# Mutating a nanobody against a putative deoxycytidine triphosphate deaminase

A phenylalanine, flanked by a proline and an aspartate, lies in a loop near the start of the target, a putative bacterial deoxycytidine triphosphate deaminase. This study followed a nanobody designed against that protein. Structures and changes in binding were all predicted by computation, and none was checked by experiment.

Target sequence: MILTGPQIGAEVEEGRIAISPFDASLLSPNSYDFQLSSDIGWYARHWWGGHTLDCRRPNPFVRATIPEEGMVLRPGRIYLASTAETIGSEHFVPIIRARSSTARTGLFVHCTADLIDLGSLGRLTLQFHAVQPVRVYPGQRIGQVTFWVPTGRRELYRGKYQGSTLPEPSQIWRDFRAEDPRGSSA

Starting nanobody: QVQLVESGGGLVQPGGSLRLSCAASGSIFSELDMGWYRQAPGEQRESVASMTKDGRTAYADSVKGRFTISRDNAKNTVALQMNSLKPEDTAVYYCHALRISGRRFKSYWGQGTQVTVSS

In silico complex, binder last:
Amino acid sequence: MILTGPQIGAEVEEGRIAISPFDASLLSPNSYDFQLSSDIGWYARHWWGGHTLDCRRPNPFVRATIPEEGMVLRPGRIYLASTAETIGSEHFVPIIRARSSTARTGLFVHCTADLIDLGSLGRLTLQFHAVQPVRVYPGQRIGQVTFWVPTGRRELYRGKYQGSTLPEPSQIWRDFRAEDPRGSSA
Amino acid sequence: QVQLVESGGGLVQPGGSLRLSCAASGSIFSELDMGWYRQAPGEQRESVASMTKDGRTAYADSVKGRFTISRDNAKNTVALQMNSLKPEDTAVYYCHALRISGRRFKSYWGQGTQVTVSS
Repeated sequence: MILTGPQIGAEVEEGRIAISPFDASLLSPNSYDFQLSSDIGWYARHWWGGHTLDCRRPNPFVRATIPEEGMVLRPGRIYLASTAETIGSEHFVPIIRARSSTARTGLFVHCTADLIDLGSLGRLTLQFHAVQPVRVYPGQRIGQVTFWVPTGRRELYRGKYQGSTLPEPSQIWRDFRAEDPRGSSA
Repeated sequence: QVQLVESGGGLVQPGGSLRLSCAASGSIFSELDMGWYRQAPGEQRESVASMTKDGRTAYADSVKGRFTISRDNAKNTVALQMNSLKPEDTAVYYCHALRISGRRFKSYWGQGTQVTVSS
């Protein structure tokens, strides 16, 4: 079951949903409109222009600040950004959604990773993909979050991105660690 | 546990000003996200203003441009400067703190202070 906007507000007041800072005017019938922070980054490329991300290793990542006059996001690159708000709940599953007005400019704000696990708490990482050049601004109402009632026994998030305040590059390379290194097996 | 004590409420004429203050104890104040809510008789409590530990703010539309939230980490206080007060601002004003520790968070409330805007 999805929470209504008034219920999201009530759950924030009761301390079962964290949205901080909280602005009740950003509630919609079934969501909360979150704002874009000024923090942004992308994966580095070599001076000769070659860069293939390798899932088996950490990839170099450039961090920057979106200036007040805005930053143009360009096609062909994933940008990692974050919400201005700290968002999370141990009770209701947050799911990132696009706002229609943002999506109509050709800007994807969550590519394919919109599910936020119970107990995750931090600024949410946004994965920008722009179909055409799009300028974005700090404080822009860039997307929305919905909250859903789960069923069954709760298991709370304990993963590698917990408590993040800045966009975090992928740590997929950890999935390729040897479970039983030869030295420790001996 | 966090303890919050509000002060500065009172009776004021329309167009007047008041400054609310909230003293926090029982936790590291610089780690708290602070806010103000209000509740008029017979109404639901509503968010008025909030400020994160790193200084980001949000305001209800009904108070934007008239109210300013501020914090003083040295004094462990958060304040609400209320200008151009209107009768509809009459309410009990509550200080709120959100403490985030690792993956957990907890809300704390003050006792409230009455603000009355009347001729």

Residues are numbered sequentially along each chain, without an antibody numbering scheme. Each mutant was compared with the parent sequence, meaning the best design up to that point. The starting nanobody could not be placed on the target with confidence.

## D54W+R56L+A58N

The first mutant combined D54W+R56L+A58N in the binder's CDR2, where the old residues had no assignable contacts. With these mutations, the predicted association with the target seemed to deteriorate. The binding geometry stayed uncertain, so the decline had no structural explanation and could not be traced to any one mutation. All three were dropped.

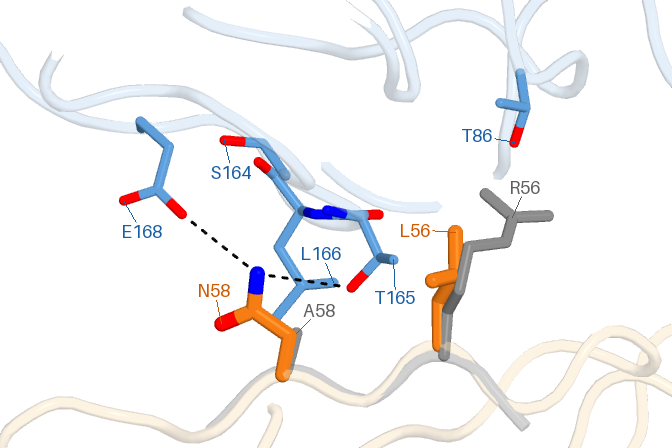
R56L and A58N near target T86, S164, T165 and L166, with the old binder laid onto the new pose, old side chains in gray, new ones in orange and target residues in blue. Only one of the repeated predictions is pictured each time, with dashes for its possible hydrogen bonds; only those that persist from model to model count as bonds in the text.

## R103H

R103H replaced a CDR3 arginine whose partners were likewise unknown. When the binder underwent this mutation, its complex was predicted to form more readily. The nanobody now had a defined position, with H103 resting against Q162 in a target loop. A compact, mostly neutral ring may have suited this spot better than a long, flexible cation. The mutant became the parent sequence.

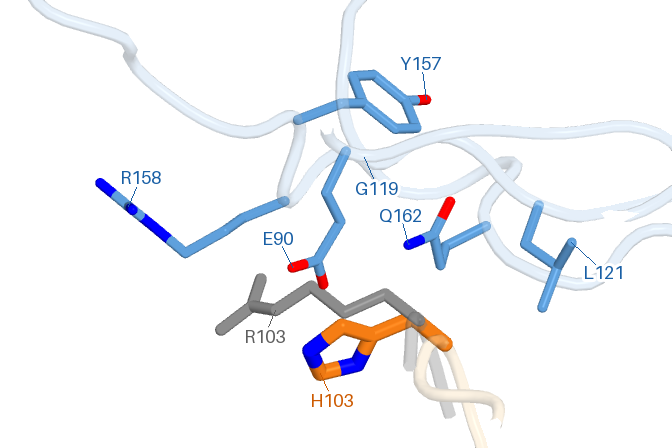
R103H with target E90, G119, L121 and Q162.

## D33S

In CDR1, D33 formed a hydrogen bond with S20 on a target strand. The D33S mutant, set against the parent sequence, was predicted to be a far weaker binder. It could no longer be positioned reliably. Serine can also form hydrogen bonds, but it lacks aspartate's reach and charge, either of which may have mattered. D33 was kept.

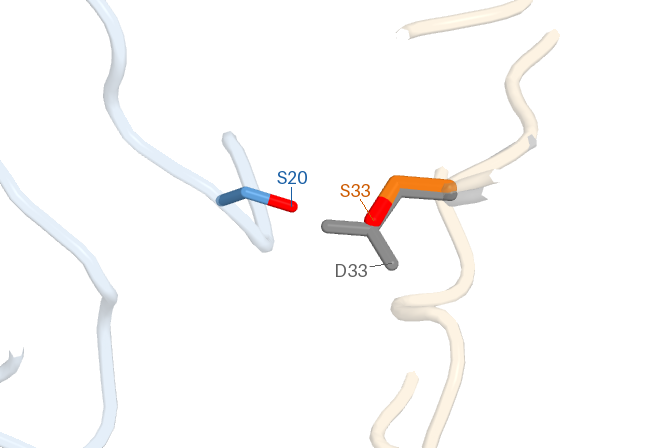
D33S and target S20, with the mutant laid onto the earlier design's pose.

## F105L

The ring of F105, in CDR3, lay against target G15, R16, I17, A18 and L121. With F105L applied, predicted binding was reduced, and the placement of the nanobody became uncertain. Leucine is hydrophobic too, but its smaller, branched side chain probably could not cover this patch as a flat aromatic ring did. F105 stayed.

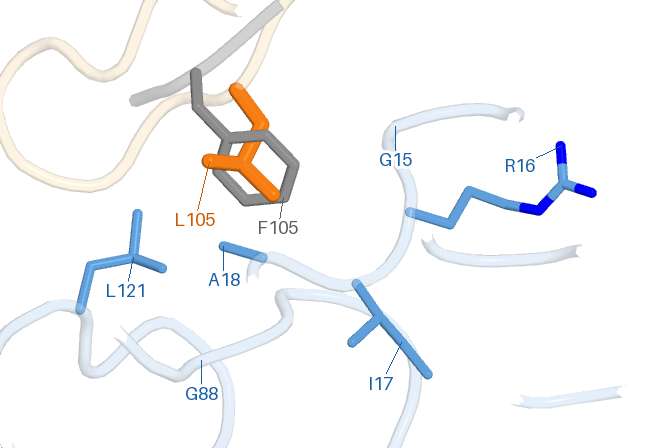
F105L with target G15, R16, I17, A18 and L121.

## Y59I

Y59, in CDR2, only grazed target D23. Computed affinity following Y59I turned out higher. The isoleucine made equally little contact with D23, while binder D61 lost a hydrogen bond to target S25 and binder K64 lost a salt bridge to D23. These contacts did not account for the gain. Y59I was carried forward.

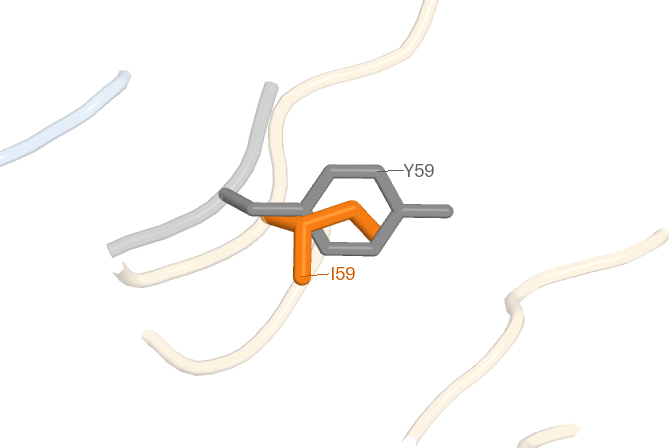
Y59I, with no target residue close enough to be drawn.

## A58V

The neighbouring CDR2 residue, A58, sat against target D23. With A58V, the modelled association seemed to deteriorate sharply, and no dependable binding geometry remained. Valine adds two methyl groups close to the backbone, which probably crowded the target loop where alanine had fitted. The parent sequence was unchanged.

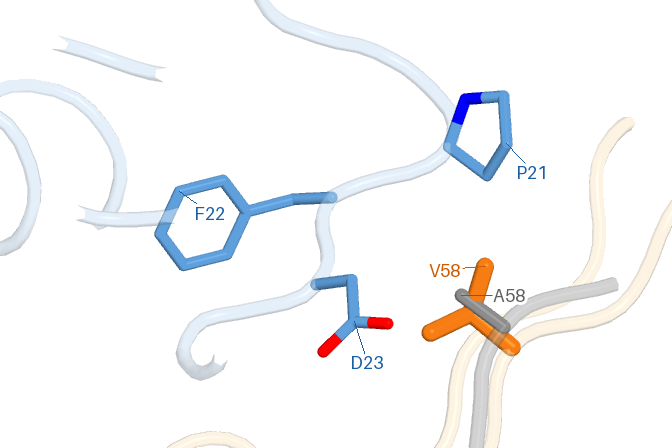
A58V with target P21, F22 and D23.

## H103K

H103K altered the CDR3 histidine that rested on target Q162. On undergoing this mutation, the binder was expected to form its complex less readily. Lysine still lay against Q162, so no lost partner explained the result. Since arginine had also fared worse than histidine, the position appeared to disfavor long, positively charged side chains. H103 was retained.

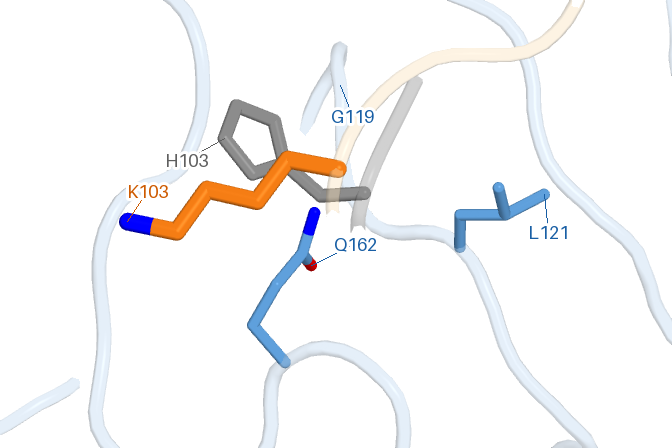
H103K with target G119, L121 and Q162.

## D33I

D33I put a branched hydrocarbon in place of the CDR1 aspartate bonded to target S20. Set against the parent sequence, this mutant was a much weaker binder in the prediction, and its position on the target was unresolved. An isoleucine side chain cannot form hydrogen bonds, so the result again suggested a need for the carboxylate. The mutation was discarded.

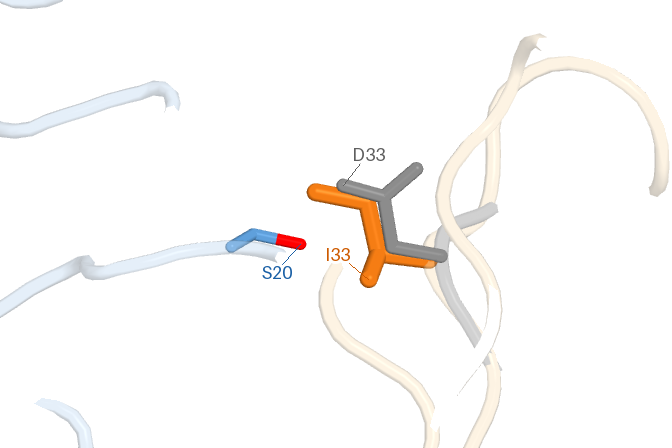
D33I and target S20, with the mutant laid onto the earlier design's pose.

## R56L

R56, in CDR2, formed a hydrogen bond with the backbone of target A84 but lay near the like charge of target R123. With R56L applied, predicted binding was roughly maintained. Leucine nestled against target P21 and A84. Nonpolar contact and relief from charge repulsion may have just offset the lost hydrogen bond. The parent sequence kept R56.

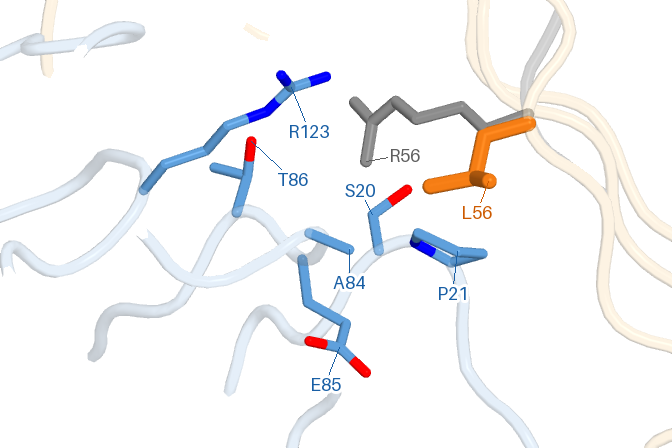
R56L with target P21, A84 and R123.

## R56W

R56W replaced the same arginine, bonded to the A84 backbone and close to R123, with a large aromatic residue. Affinity following this mutation was computed to be lower. Tryptophan lay against target S37 and A84, without the P21 contact that leucine had made. Elsewhere, binder D33 gained packing against target S20, binder I100 met target T86, and binder W109 formed a hydrogen bond with the backbone of target E13.

These additional contacts did not explain a decline. Possibly the rigid ring shifted the nanobody into a poorer overall fit, whereas the more flexible arginine and leucine were accommodated. R56W was not adopted.

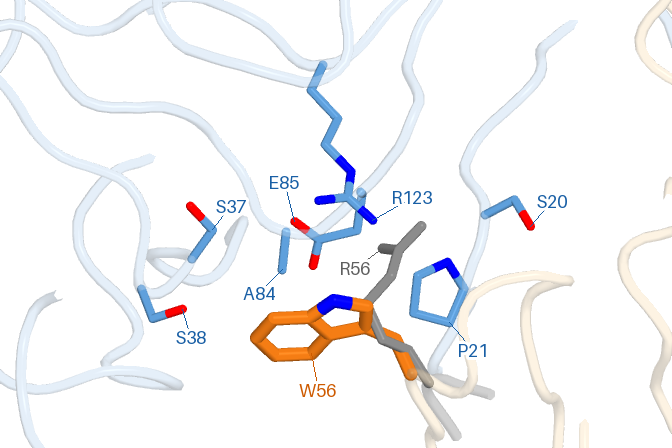
R56W with target P21, S37, A84 and R123.

## D33S on the Y59I background

D33S was tried on the parent sequence that now carried I59, in which D33 still bonded to target S20. With this mutation, the predicted association seemed to deteriorate severely. As before, the nanobody could not be placed with confidence, which reinforced the inference that a small hydroxyl could not stand in for the carboxylate. D33 remained.

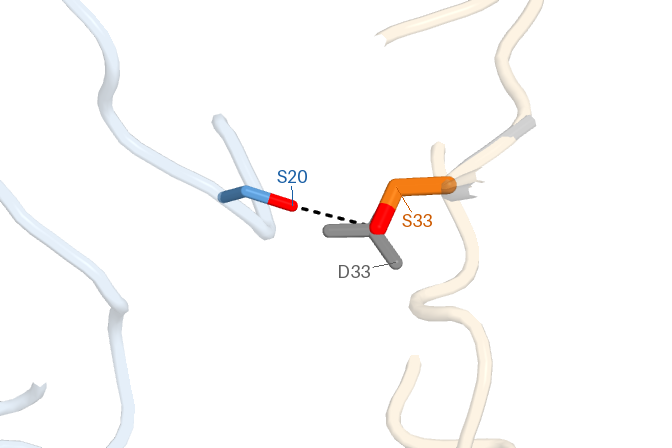
D33S with target S20.

## S107V

S107, in CDR3, made only glancing contact with target E13 and G15. When the binder underwent S107V, its complex was expected to form more readily. Valine settled against G15, and binder I100 gained contact with target L121. Glycine leaves its backbone exposed, and valine's methyl groups probably covered that surface better than serine had. This mutant became the parent sequence.

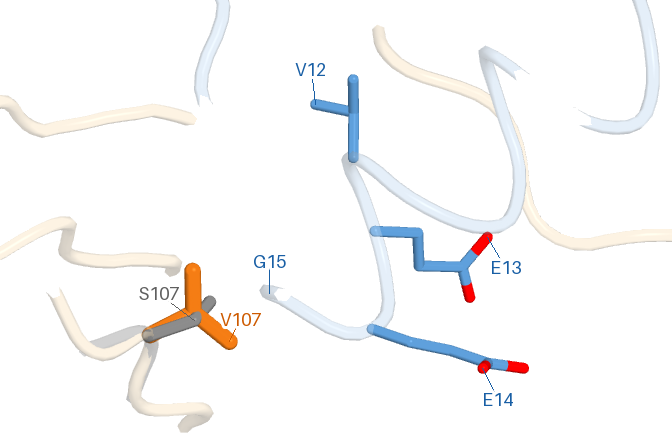
S107V with target V12, E13, E14 and G15.

## S50N

S50, in CDR2, formed a hydrogen bond with the backbone of target F22. The S50N mutant, set against the parent sequence, was predicted to be a roughly equivalent binder. Asparagine preserved that bond and also leaned on target P21, while binder D61 lost its packing against target S25. Either small polar residue apparently satisfied the backbone, and the other changes may have cancelled. The parent sequence kept S50.

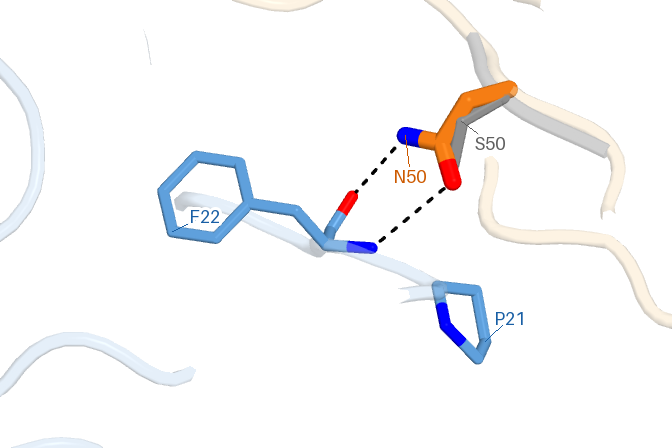
S50N with target P21 and F22.

## D33F

D33F exchanged the CDR1 partner of target S20 for an aromatic ring. With it applied, computed binding was greatly reduced, and the model gave no trustworthy placement. Phenylalanine added bulk and removed the hydrogen bond. Because small, branched and aromatic replacements had all fared badly, the missing carboxylate was a likelier common cause than size. D33 was kept.

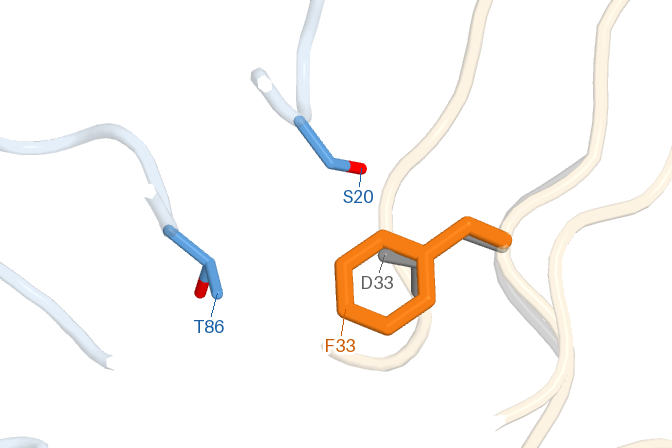
D33F with target S20 and T86, the mutant laid onto the earlier design's pose.

## I59L

I59L swapped the CDR2 isoleucine that skimmed target D23 for its isomer. Predicted affinity following the mutation turned out essentially unchanged. Leucine also scarcely reached D23, and the branching of the side chain probably mattered little at the edge of the interface. I59 stayed.

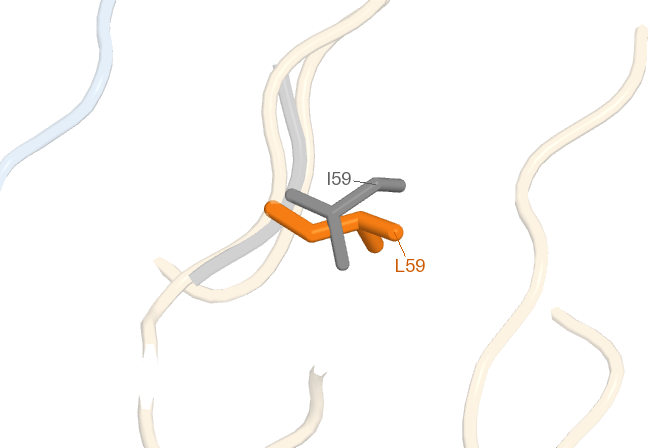
I59L, with no target residue near enough to be shown.

## S50N+T52S+R56L

S50N+T52S+R56L changed CDR2 where it met the target's loops. S50 bonded to the F22 backbone, and T52 lay against P21. R56 now also touched P21, besides bonding to the A84 backbone and sitting near R123. With these mutations together, the modelled association seemed to improve.

N50 kept the F22 bond and added contact with P21, S52 drew back to a light touch on P21, and L56 lay against P21 and A84. Binder D61 again lost its packing against target S25. Trimming position 52 may have let its neighbours fit better around the proline. However, T52S was never tested alone, and S50N and R56L had each been neutral singly, so no one mutation could be credited. All three were kept.

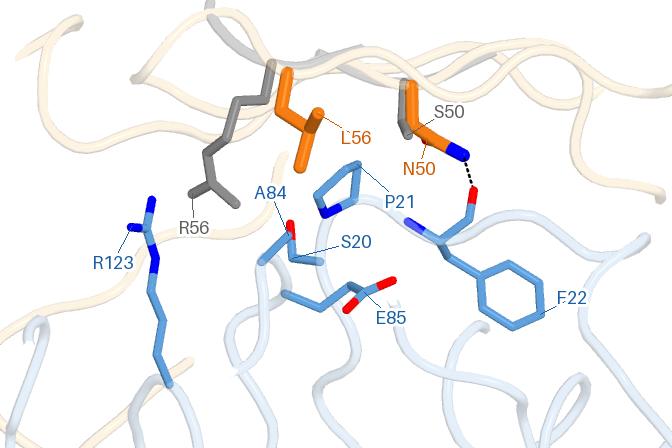
R56L and S50N with target P21, F22, A84 and R123.

## The resulting nanobody

The best design overall carried S50N+T52S+R56L+Y59I+R103H+S107V. It was predicted to bind far better than the starting nanobody, and its interface was modelled with confidence.

Final nanobody: QVQLVESGGGLVQPGGSLRLSCAASGSIFSELDMGWYRQAPGEQRESVANMSKDGLTAIADSVKGRFTISRDNAKNTVALQMNSLKPEDTAVYYCHALRISGHRFKVYWGQGTQVTVSS

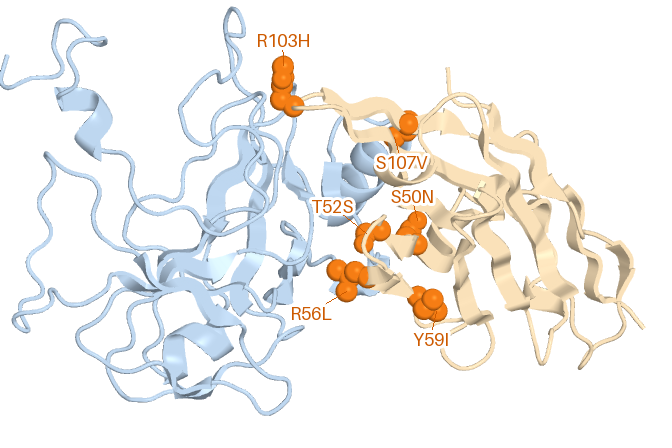
The whole final complex, with the target in pale blue, the binder in pale orange and the side chains that differ from the start as orange spheres.

## What this target wanted from a binder

The predictions favored an aspartate at binder position 33 to bond with target S20, a small alanine at 58 against the P21–D23 loop, and an aromatic ring at 105 across G15–A18 and L121. In CDR3 they also favored histidine at 103 against target Q162 and valine at 107 over G15. Around target P21, the preferred combination was asparagine at 50 bonding to the F22 backbone, serine at 52 and leucine at 56. At the peripheral position 59, isoleucine and leucine served about equally, and isoleucine outdid tyrosine for reasons that remained unclear.

The final model also held salt bridges from binder D54 to target R123, binder R104 to target E90 and framework R45 to target E13. Framework Y37 and W109 lay against E13, and framework S47 against target F22. None of these binder residues was varied alone, so their individual worth was unknown.

The predictions argued against serine or hydrophobic residues at 33, tryptophan at 56, the added bulk of valine at 58, long cationic side chains at 103 and leucine in place of the ring at 105.